Substitutions in a minibinder against a pilus usher protein

The starting design was a 67-residue minibinder whose two helices lay across the strands of a fimbria/pilus outer membrane usher protein from Enterobacteriaceae. The structures and effects described here came from computation, and none was checked by experiment.

Target sequence: DFMSMSEYLDARYYGGRVGNNKEMYTITFNQQFRDIGLSLYLNYDHQTYWDRPANDRYNLTLSRYFDIGRFRNLSLSLTGYRNKYENTNDDGMYLSLSLPWGQGANLSYSATVNRYDSSQRVGYYDRLDEHSNYQLNVGSARNGANFSGYYSREGDVAQLSANASYQ

Starting design: SRMREEAIARAKAALRDLESLGRKVSSLADFMAGSGDEEAKRRIRAIERSIQKLMGEVATLIAYLER

Structure prediction before any mutation:
Amino acid sequence: DFMSMSEYLDARYYGGRVGNNKEMYTITFNQQFRDIGLSLYLNYDHQTYWDRPANDRYNLTLSRYFDIGRFRNLSLSLTGYRNKYENTNDDGMYLSLSLPWGQGANLSYSATVNRYDSSQRVGYYDRLDEHSNYQLNVGSARNGANFSGYYSREGDVAQLSANASYQ
Amino acid sequence: SRMREEAIARAKAALRDLESLGRKVSSLADFMAGSGDEEAKRRIRAIERSIQKLMGEVATLIAYLER
């Protein structure tokens, strides 16, 4: 049960003599801890060059599914990355929470933090019937608030989108 | 179920494709690192970060399907 992608180490080599590229190495690890509902995903890439420092990229995702009281099938994930290149560390995180709501609806929350963006978003999705659904989103970012919506009906598709941003 | 197992297999394949695409975009970013085009460099690194976010989202989907 811990044996999904977790037993495979994928090491790939790519070499080139044109330009500055030399070699690239990758490692991927995935592990499911079903007893506690936790999943771990790791990915690491290492790129080397003839005439500049190596590039390293790290990716991590933790996911968990659980129930709290009356709220069933909640999901929570946390994704982080670190990219190291040219004397720079570029780190970021992405958080996601999903809460099924009533029959056929879902309330979601997400947040992103890195040195270019600090934003949050709340979304509400509802399946109105077997032929139609909609989604509404409200968010904020460094450059202001934003809004969007989507409506879909099978057969006669009408799609509406509105976005407003204030900085 | 068979549908769930097929969905898991397809999501895992998608994750592998995203990893490959991420490596390609990162290599492009590294190739352009010596150029004088700062706007291109910023755009390429932004794409790289977007792919890393998608990798996390697909990994989360796989975890959900396997729970």
């Amino acid at each position: 049960d811990f044996m999904s992608m977790s037993e495979y180490l994928d090491a790939r080599y790519y070499g080139g003599r044109v330009g500055n590229n030399k070699e690239m190495y990758t490692i991927t690890f995935n592990q499911q801890f079903r007893d506690i509902g936790l999943s771990l995903y790791l990915n690491y890439d290492h790129q080397t060059y003839w005439d500049r420092p190596a590039n390293d990229r790290y990716n991590l995702t933790l996911s968990r599914y659980f129930d709290i009281g009356r709220f069933r099938n909640l999901s929570l994930s946390l994704t982080g990355y670190r990219n190291k290149y040219e004397n720079t560390n570029d780190d970021g995180m992405y958080l996601s929470l999903s809460l099924p709501w009533g029959q056929g609806a879902n309330l979601s929350y997400s947040a992103t933090v890195n040195r270019y963006d600090s934003s949050q978003r709340v979304g509400y999705y509802d399946r109105l019937d077997e032929h139609s659904n909609y989604q509404l989103n409200v968010g904020s970012a460094r450059n202001g608030a934003n809004f969007s919506g989507y409506y879909s009906r099978e057969g006669d598709v009408a799609q509406l989108s509105a976005n407003a941003s204030y900085q | 179920s068979r549908m769930r197992e097929e969905a898991i297999a397809r999501a895992k394949a998608a994750l592998r494709d995203l990893e490959s695409l991420g490596r390609k975009v990162s290599s492009l970013a590294d190739f352009m690192a010596g150029s004088g085009d700062e706007e291109a460099k910023r755009r390429i690194r932004a794409i790289e970060r977007s792919i890393q976010k998608l990798m996390g989202e697909v990994a989360t989907l796989i975890a959900y399907l396997e729970r």

Helix 1 ran from target Y41 toward the loop holding target R52. Helix 2 crossed target R57, N59, Y81 and Y94 and ended near target Y65. Each variant made one binder substitution in the current lead, initially the starting design, and was compared with that lead.

Variant 1. F31->Y added a hydroxyl to a helix 1 residue with no consistent target contact. The variant's affinity was estimated to be close to that of the current lead, and it was set aside. The tyrosine only grazed target R52, probably too lightly to matter.

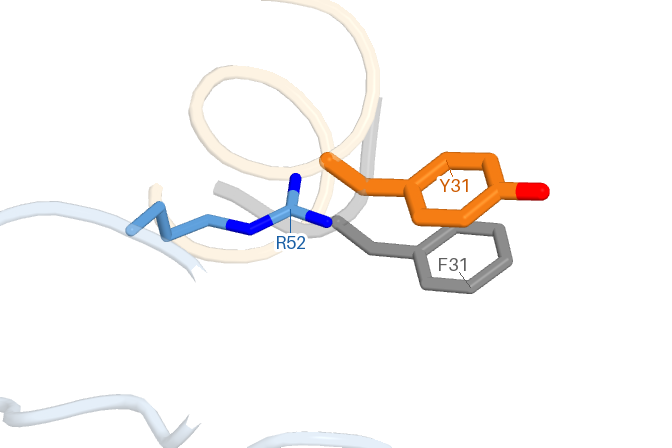
F31->Y beside target R52, with the old side chain in gray, the new one in orange and target residues in blue. Throughout, dashed lines are the polar contacts of just the one model drawn; only those that persist from model to model count as bonds in the text.

Variant 2. K12->R replaced a helix 1 lysine that brushed target M5. With arginine in place, predicted binding stayed level, so lysine was retained. The arginine hydrogen-bonded to the backbone of target S4 and M5 and rested against target S6 and Y8. The added contacts did not explain the flat result.

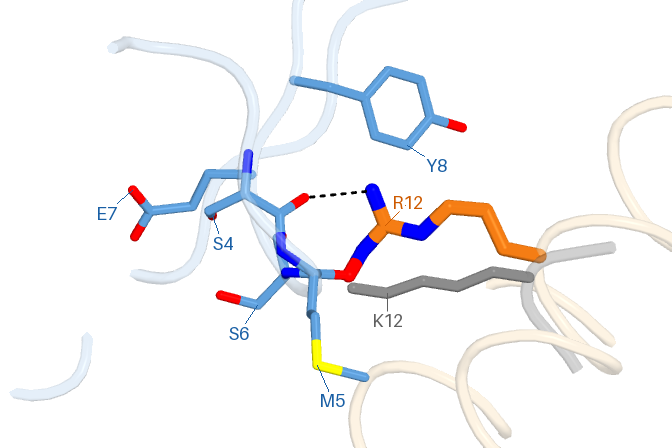
K12->R with target S4, M5, S6, E7 and Y8.

Variant 3. A33->L enlarged a helix 1 residue in slight contact with target R52 and E86. Afterward, the binder was expected to bind much as before, and alanine stayed. Leucine leaned on target Y85 and E86, where it may have remained too exposed to gain much from burial.

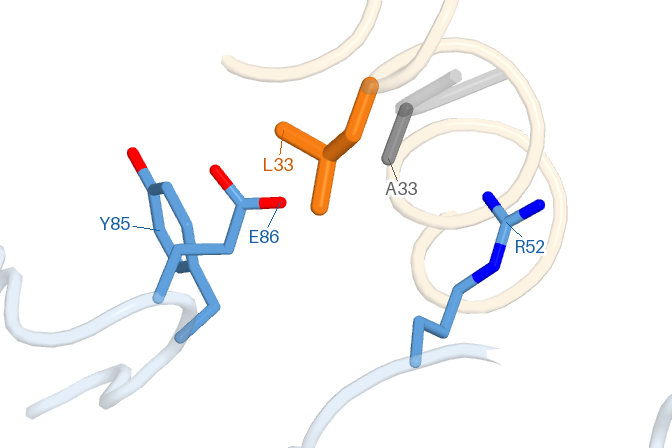
A33->L with target R52, Y85 and E86.

Variant 4. E19->L removed a helix 1 carboxylate that hydrogen-bonded to target T28 and Y41. The substitution left the predicted strength of the interaction about the same and was not kept. Leucine lay against target T26 and D45, while binder E48 lost its salt bridge to target R57. Nonpolar contact could apparently stand in for the glutamate's hydrogen bonds.

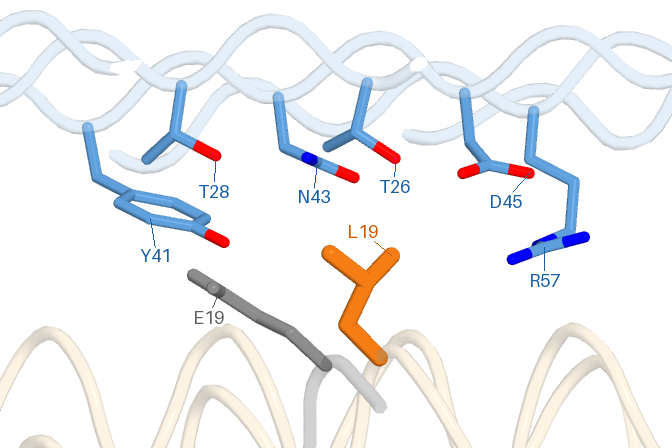
E19->L with target T26, T28, Y41, N43, D45 and R57.

Variant 5. M55->E put a charge on helix 2, where methionine had nestled against target Y41, N43 and N59. It reduced predicted binding and was dropped. Glutamate hydrogen-bonded to target Y41 and N59 but no longer rested on N43. The new bonds probably did not repay the cost of stripping water from a carboxylate.

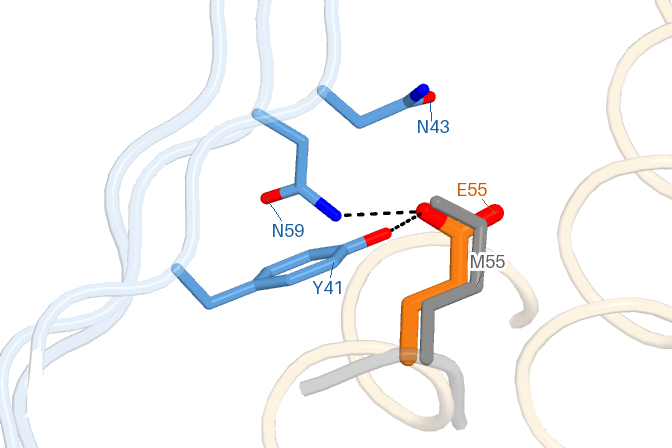
M55->E with target Y41, N43 and N59.

Variant 6. R67->S shortened the binder's last residue, which skimmed target Q32, R34, Y65 and N73. Estimated affinity was similar to that of the current lead, which remained in place. Serine kept only a faint contact with target R34, suggesting that the arginine had contributed little.

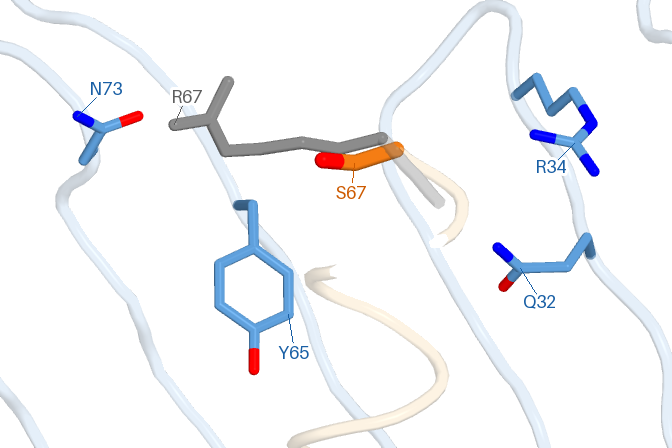
R67->S with target Q32, R34, Y65 and N73.

Variant 7. R23->Q neutralized a helix 1 side chain lying across target M24, T26 and D45. With glutamine there, modelled binding held steady, and arginine was retained. Glutamine stayed against target M24 and D45 and hydrogen-bonded to T26 and D45, so a neutral polar group seemed an adequate replacement for the positive charge.

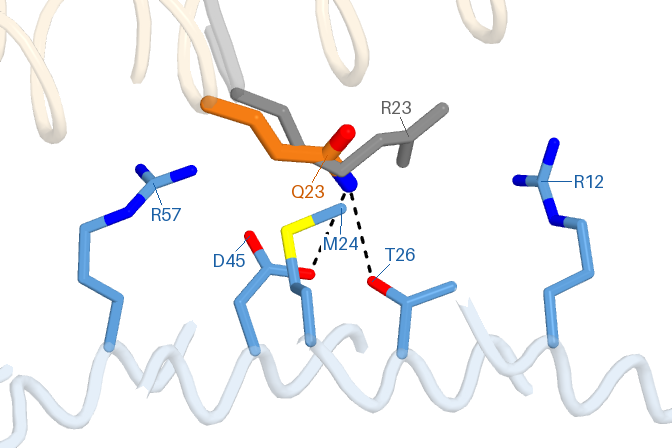
R23->Q with target R12, M24, T26, D45 and R57.

Variant 8. E19->D took one methylene from the glutamate that hydrogen-bonded to target T28 and Y41. After this change, the binder was predicted to bind far more loosely, and the variant was discarded. It could not be placed reliably on the target, so its contacts were uncertain. Since leucine had been tolerated, lost hydrogen bonds alone were an unlikely cause. Aspartate may have held its charge short of suitable partners, and it also favors helices less than glutamate or leucine.

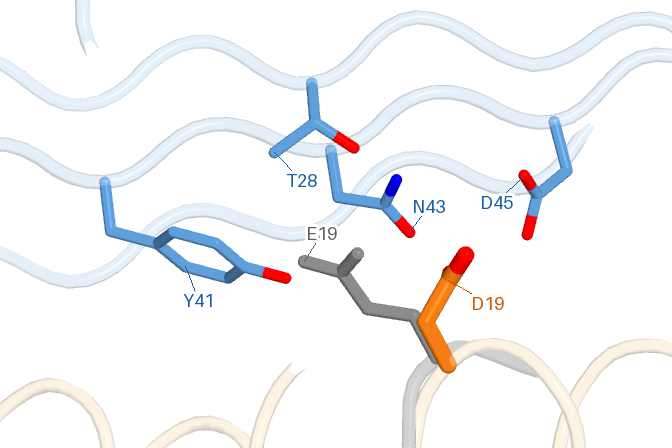
E19->D, laid onto the earlier design's pose, with target T28, Y41, N43 and D45.

Variant 9. K53->R exchanged positive side chains at a helix 2 position resting on target Y94. This left the computed interaction about as strong as before, and lysine stayed. Arginine lay against the same ring, presumably offering a similar surface.

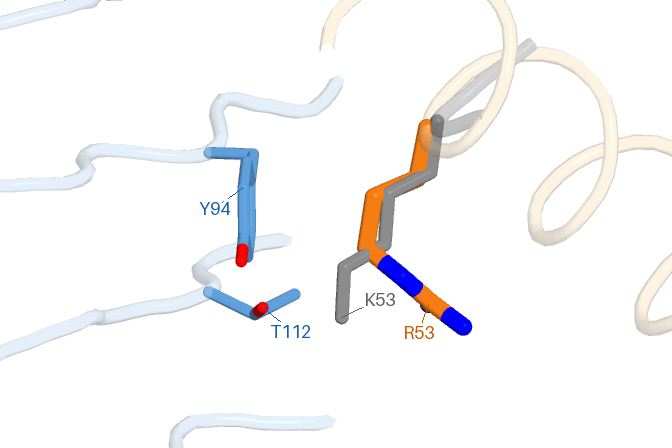
K53->R with target Y94 and T112.

Variant 10. R67->W placed a large aromatic at the binder's end, where arginine loosely met target Q32, R34, Y65 and N73. It left predicted binding essentially as it was and was not adopted. Tryptophan settled against target Y65. With serine also tolerated, this position appeared too peripheral for size to matter.

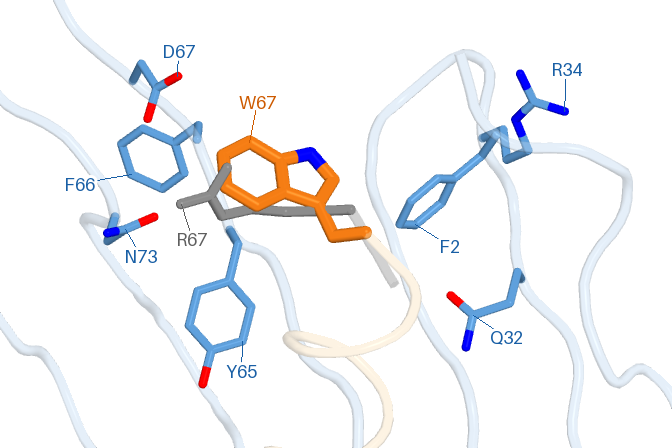
R67->W with target Q32, R34, Y65 and N73 among the surrounding residues.

Variant 11. A59->G removed a helix 2 methyl group tucked against target Y41 and T61. The variant's affinity was estimated to be far lower than that of the current lead, so alanine was kept. Glycine made no lasting target contact. It likely left a gap in a snug part of the interface, and its flexibility may also have destabilized the helix.

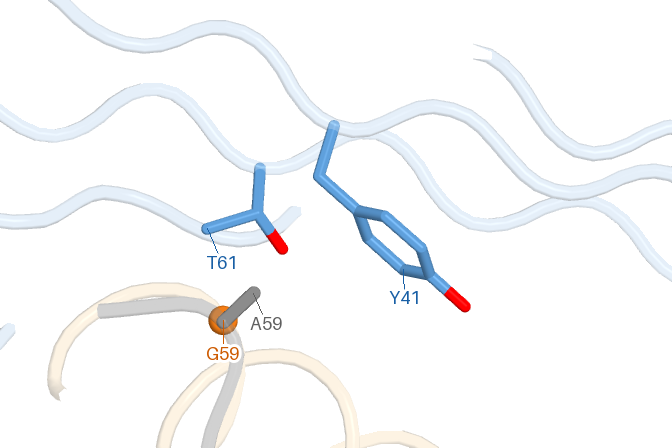
A59->G with target Y41 and T61.

Variant 12. Q52->N shortened a helix 2 amide that hydrogen-bonded to target N59 and N83 and lay against N59 and Y81. With asparagine in place, predicted binding stayed level, and the current lead stood. The shorter amide still bonded to both target asparagines and touched target Y81, which probably accounted for the tolerance.

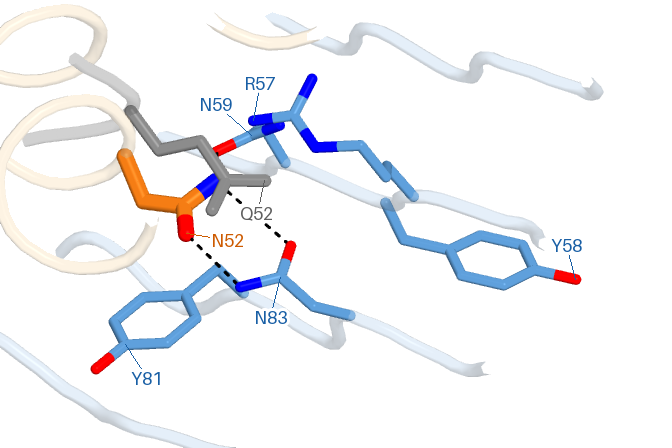
Q52->N with target R57, Y58, N59, Y81 and N83.

Variant 13. K53->L removed the charge from the helix 2 residue resting on target Y94. The binder was expected to bind about as before, and the substitution was not carried forward. Leucine contacted target Y81 as well as Y94. As lysine, arginine and leucine fared alike, the site seemed to need only some hydrocarbon against the ring.

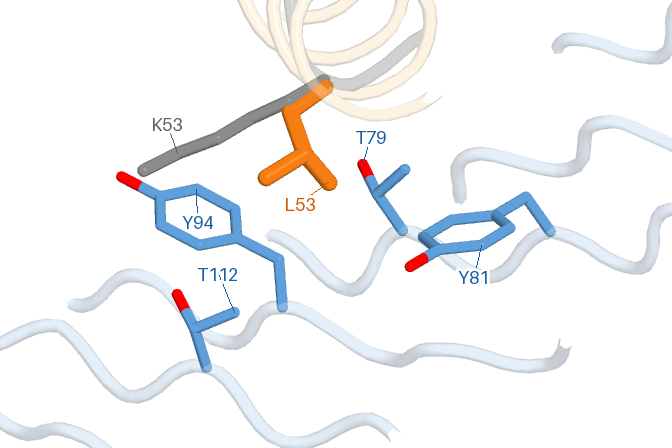
K53->L with target T79, Y81, Y94 and T112.

Variant 14. R23->E reversed the charge of the helix 1 residue spanning target M24, T26 and D45. It weakened the predicted interaction and was dropped. Glutamate formed a salt bridge with target R12 and a hydrogen bond with target T26, but sat close to target D45. Because the similarly sized, neutral glutamine had been tolerated, repulsion between the acids was the likely cause.

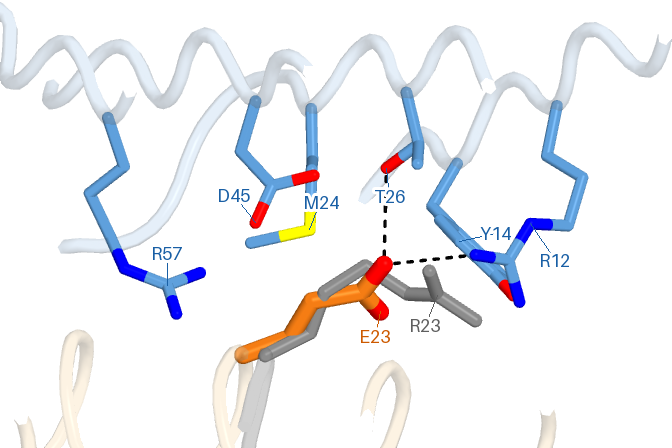
R23->E with target R12, M24, T26, D45 and R57 among the nearby residues.

Variant 15. S26->L enlarged a small helix 1 residue that touched target R57. It boosted predicted binding, and the variant became the current lead. Leucine reached target N55, R57, N83 and Y85, probably filling space that serine had left open. Nearby, binder A29 met target Y85, and binder S27 hydrogen-bonded to target Y49, which binder D30 no longer contacted.

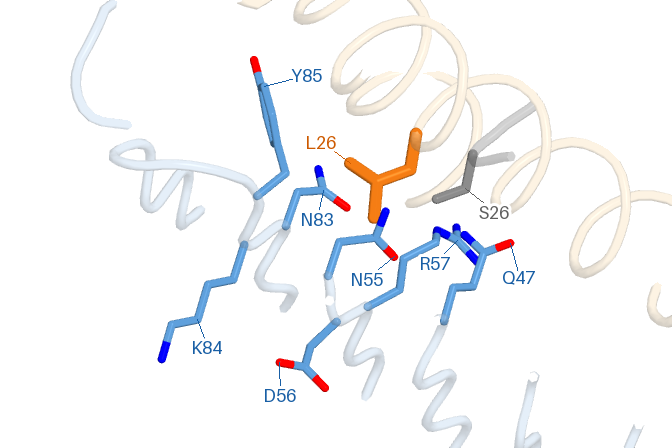
S26->L with target N55, R57, N83 and Y85 among the surrounding residues.

Variant 16. T60->S removed a methyl from a helix 2 threonine that contacted target S63, Y65 and S77, with hydrogen bonds to the first two. Estimated affinity was close to that of the current lead, and threonine stayed. Serine only brushed target S63 and S77, suggesting that the lost contacts had been worth little.

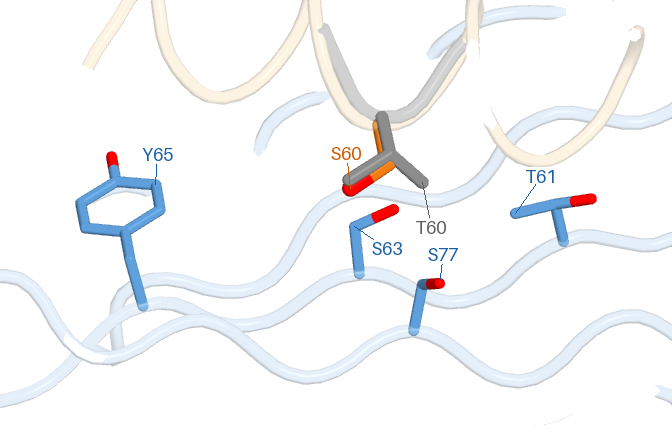
T60->S with target T61, S63, Y65 and S77.

Variant 17. D30->N neutralized a helix 1 aspartate that, in the current lead, formed a salt bridge with target R52, hydrogen-bonded to target N55, touched target Y85 and lay near target E86. With asparagine in place, predicted binding rose, and the variant became the current lead. The residue stayed against target R52 and Y85, made a backbone hydrogen bond with R52, and bonded to the backbone of target P53. Relief of repulsion from target E86, along with an amide able to donate hydrogen bonds, plausibly outweighed the lost salt bridge.

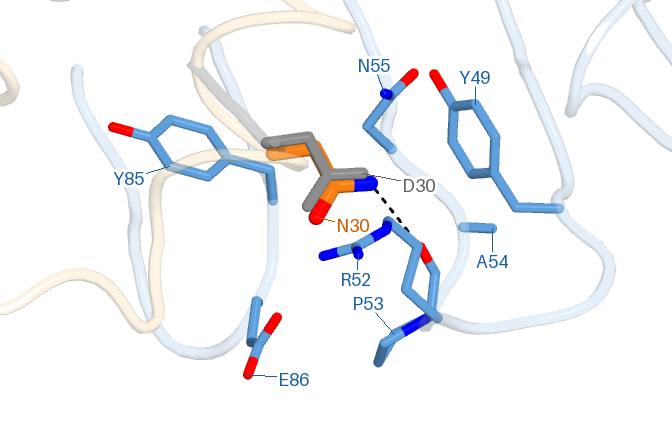
D30->N with target R52, P53, N55, Y85 and E86 among the nearby residues.

The best design overall carried S26->L and D30->N. It had a confidently modelled interface and was predicted to bind far better than the starting design.

Final design: SRMREEAIARAKAALRDLESLGRKVLSLANFMAGSGDEEAKRRIRAIERSIQKLMGEVATLIAYLER

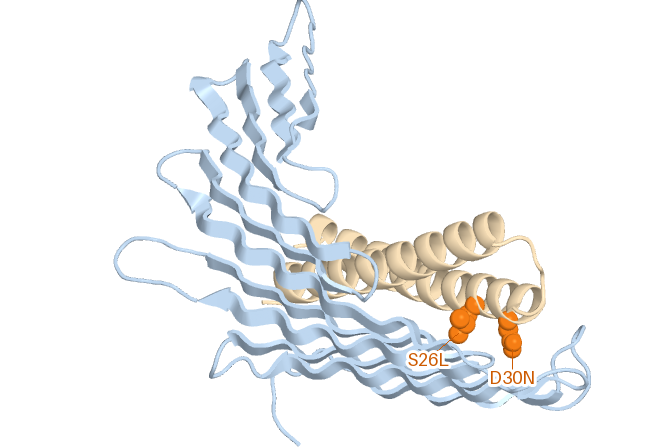
The final complex, with the target in pale blue, the binder in pale orange and the side chains that differ from the start as orange spheres.

For this target, the predictions favored a binder with leucine at position 26, filling the space among target N55, R57, N83 and Y85, and a neutral amide at 30, beside target R52 and E86. Around target Y41, they favored methionine at binder position 55, alanine at 59, and glutamate or leucine at 19. Binder position 23 accepted arginine or glutamine, 52 either amide, and 53 a basic side chain or leucine. The substitutions tried at binder positions 12, 31, 33, 60 and 67 made little difference, even when they added contacts. The predictions argued against acids at binder positions 23, 30 and 55, and most strongly against aspartate at 19 and glycine at 59.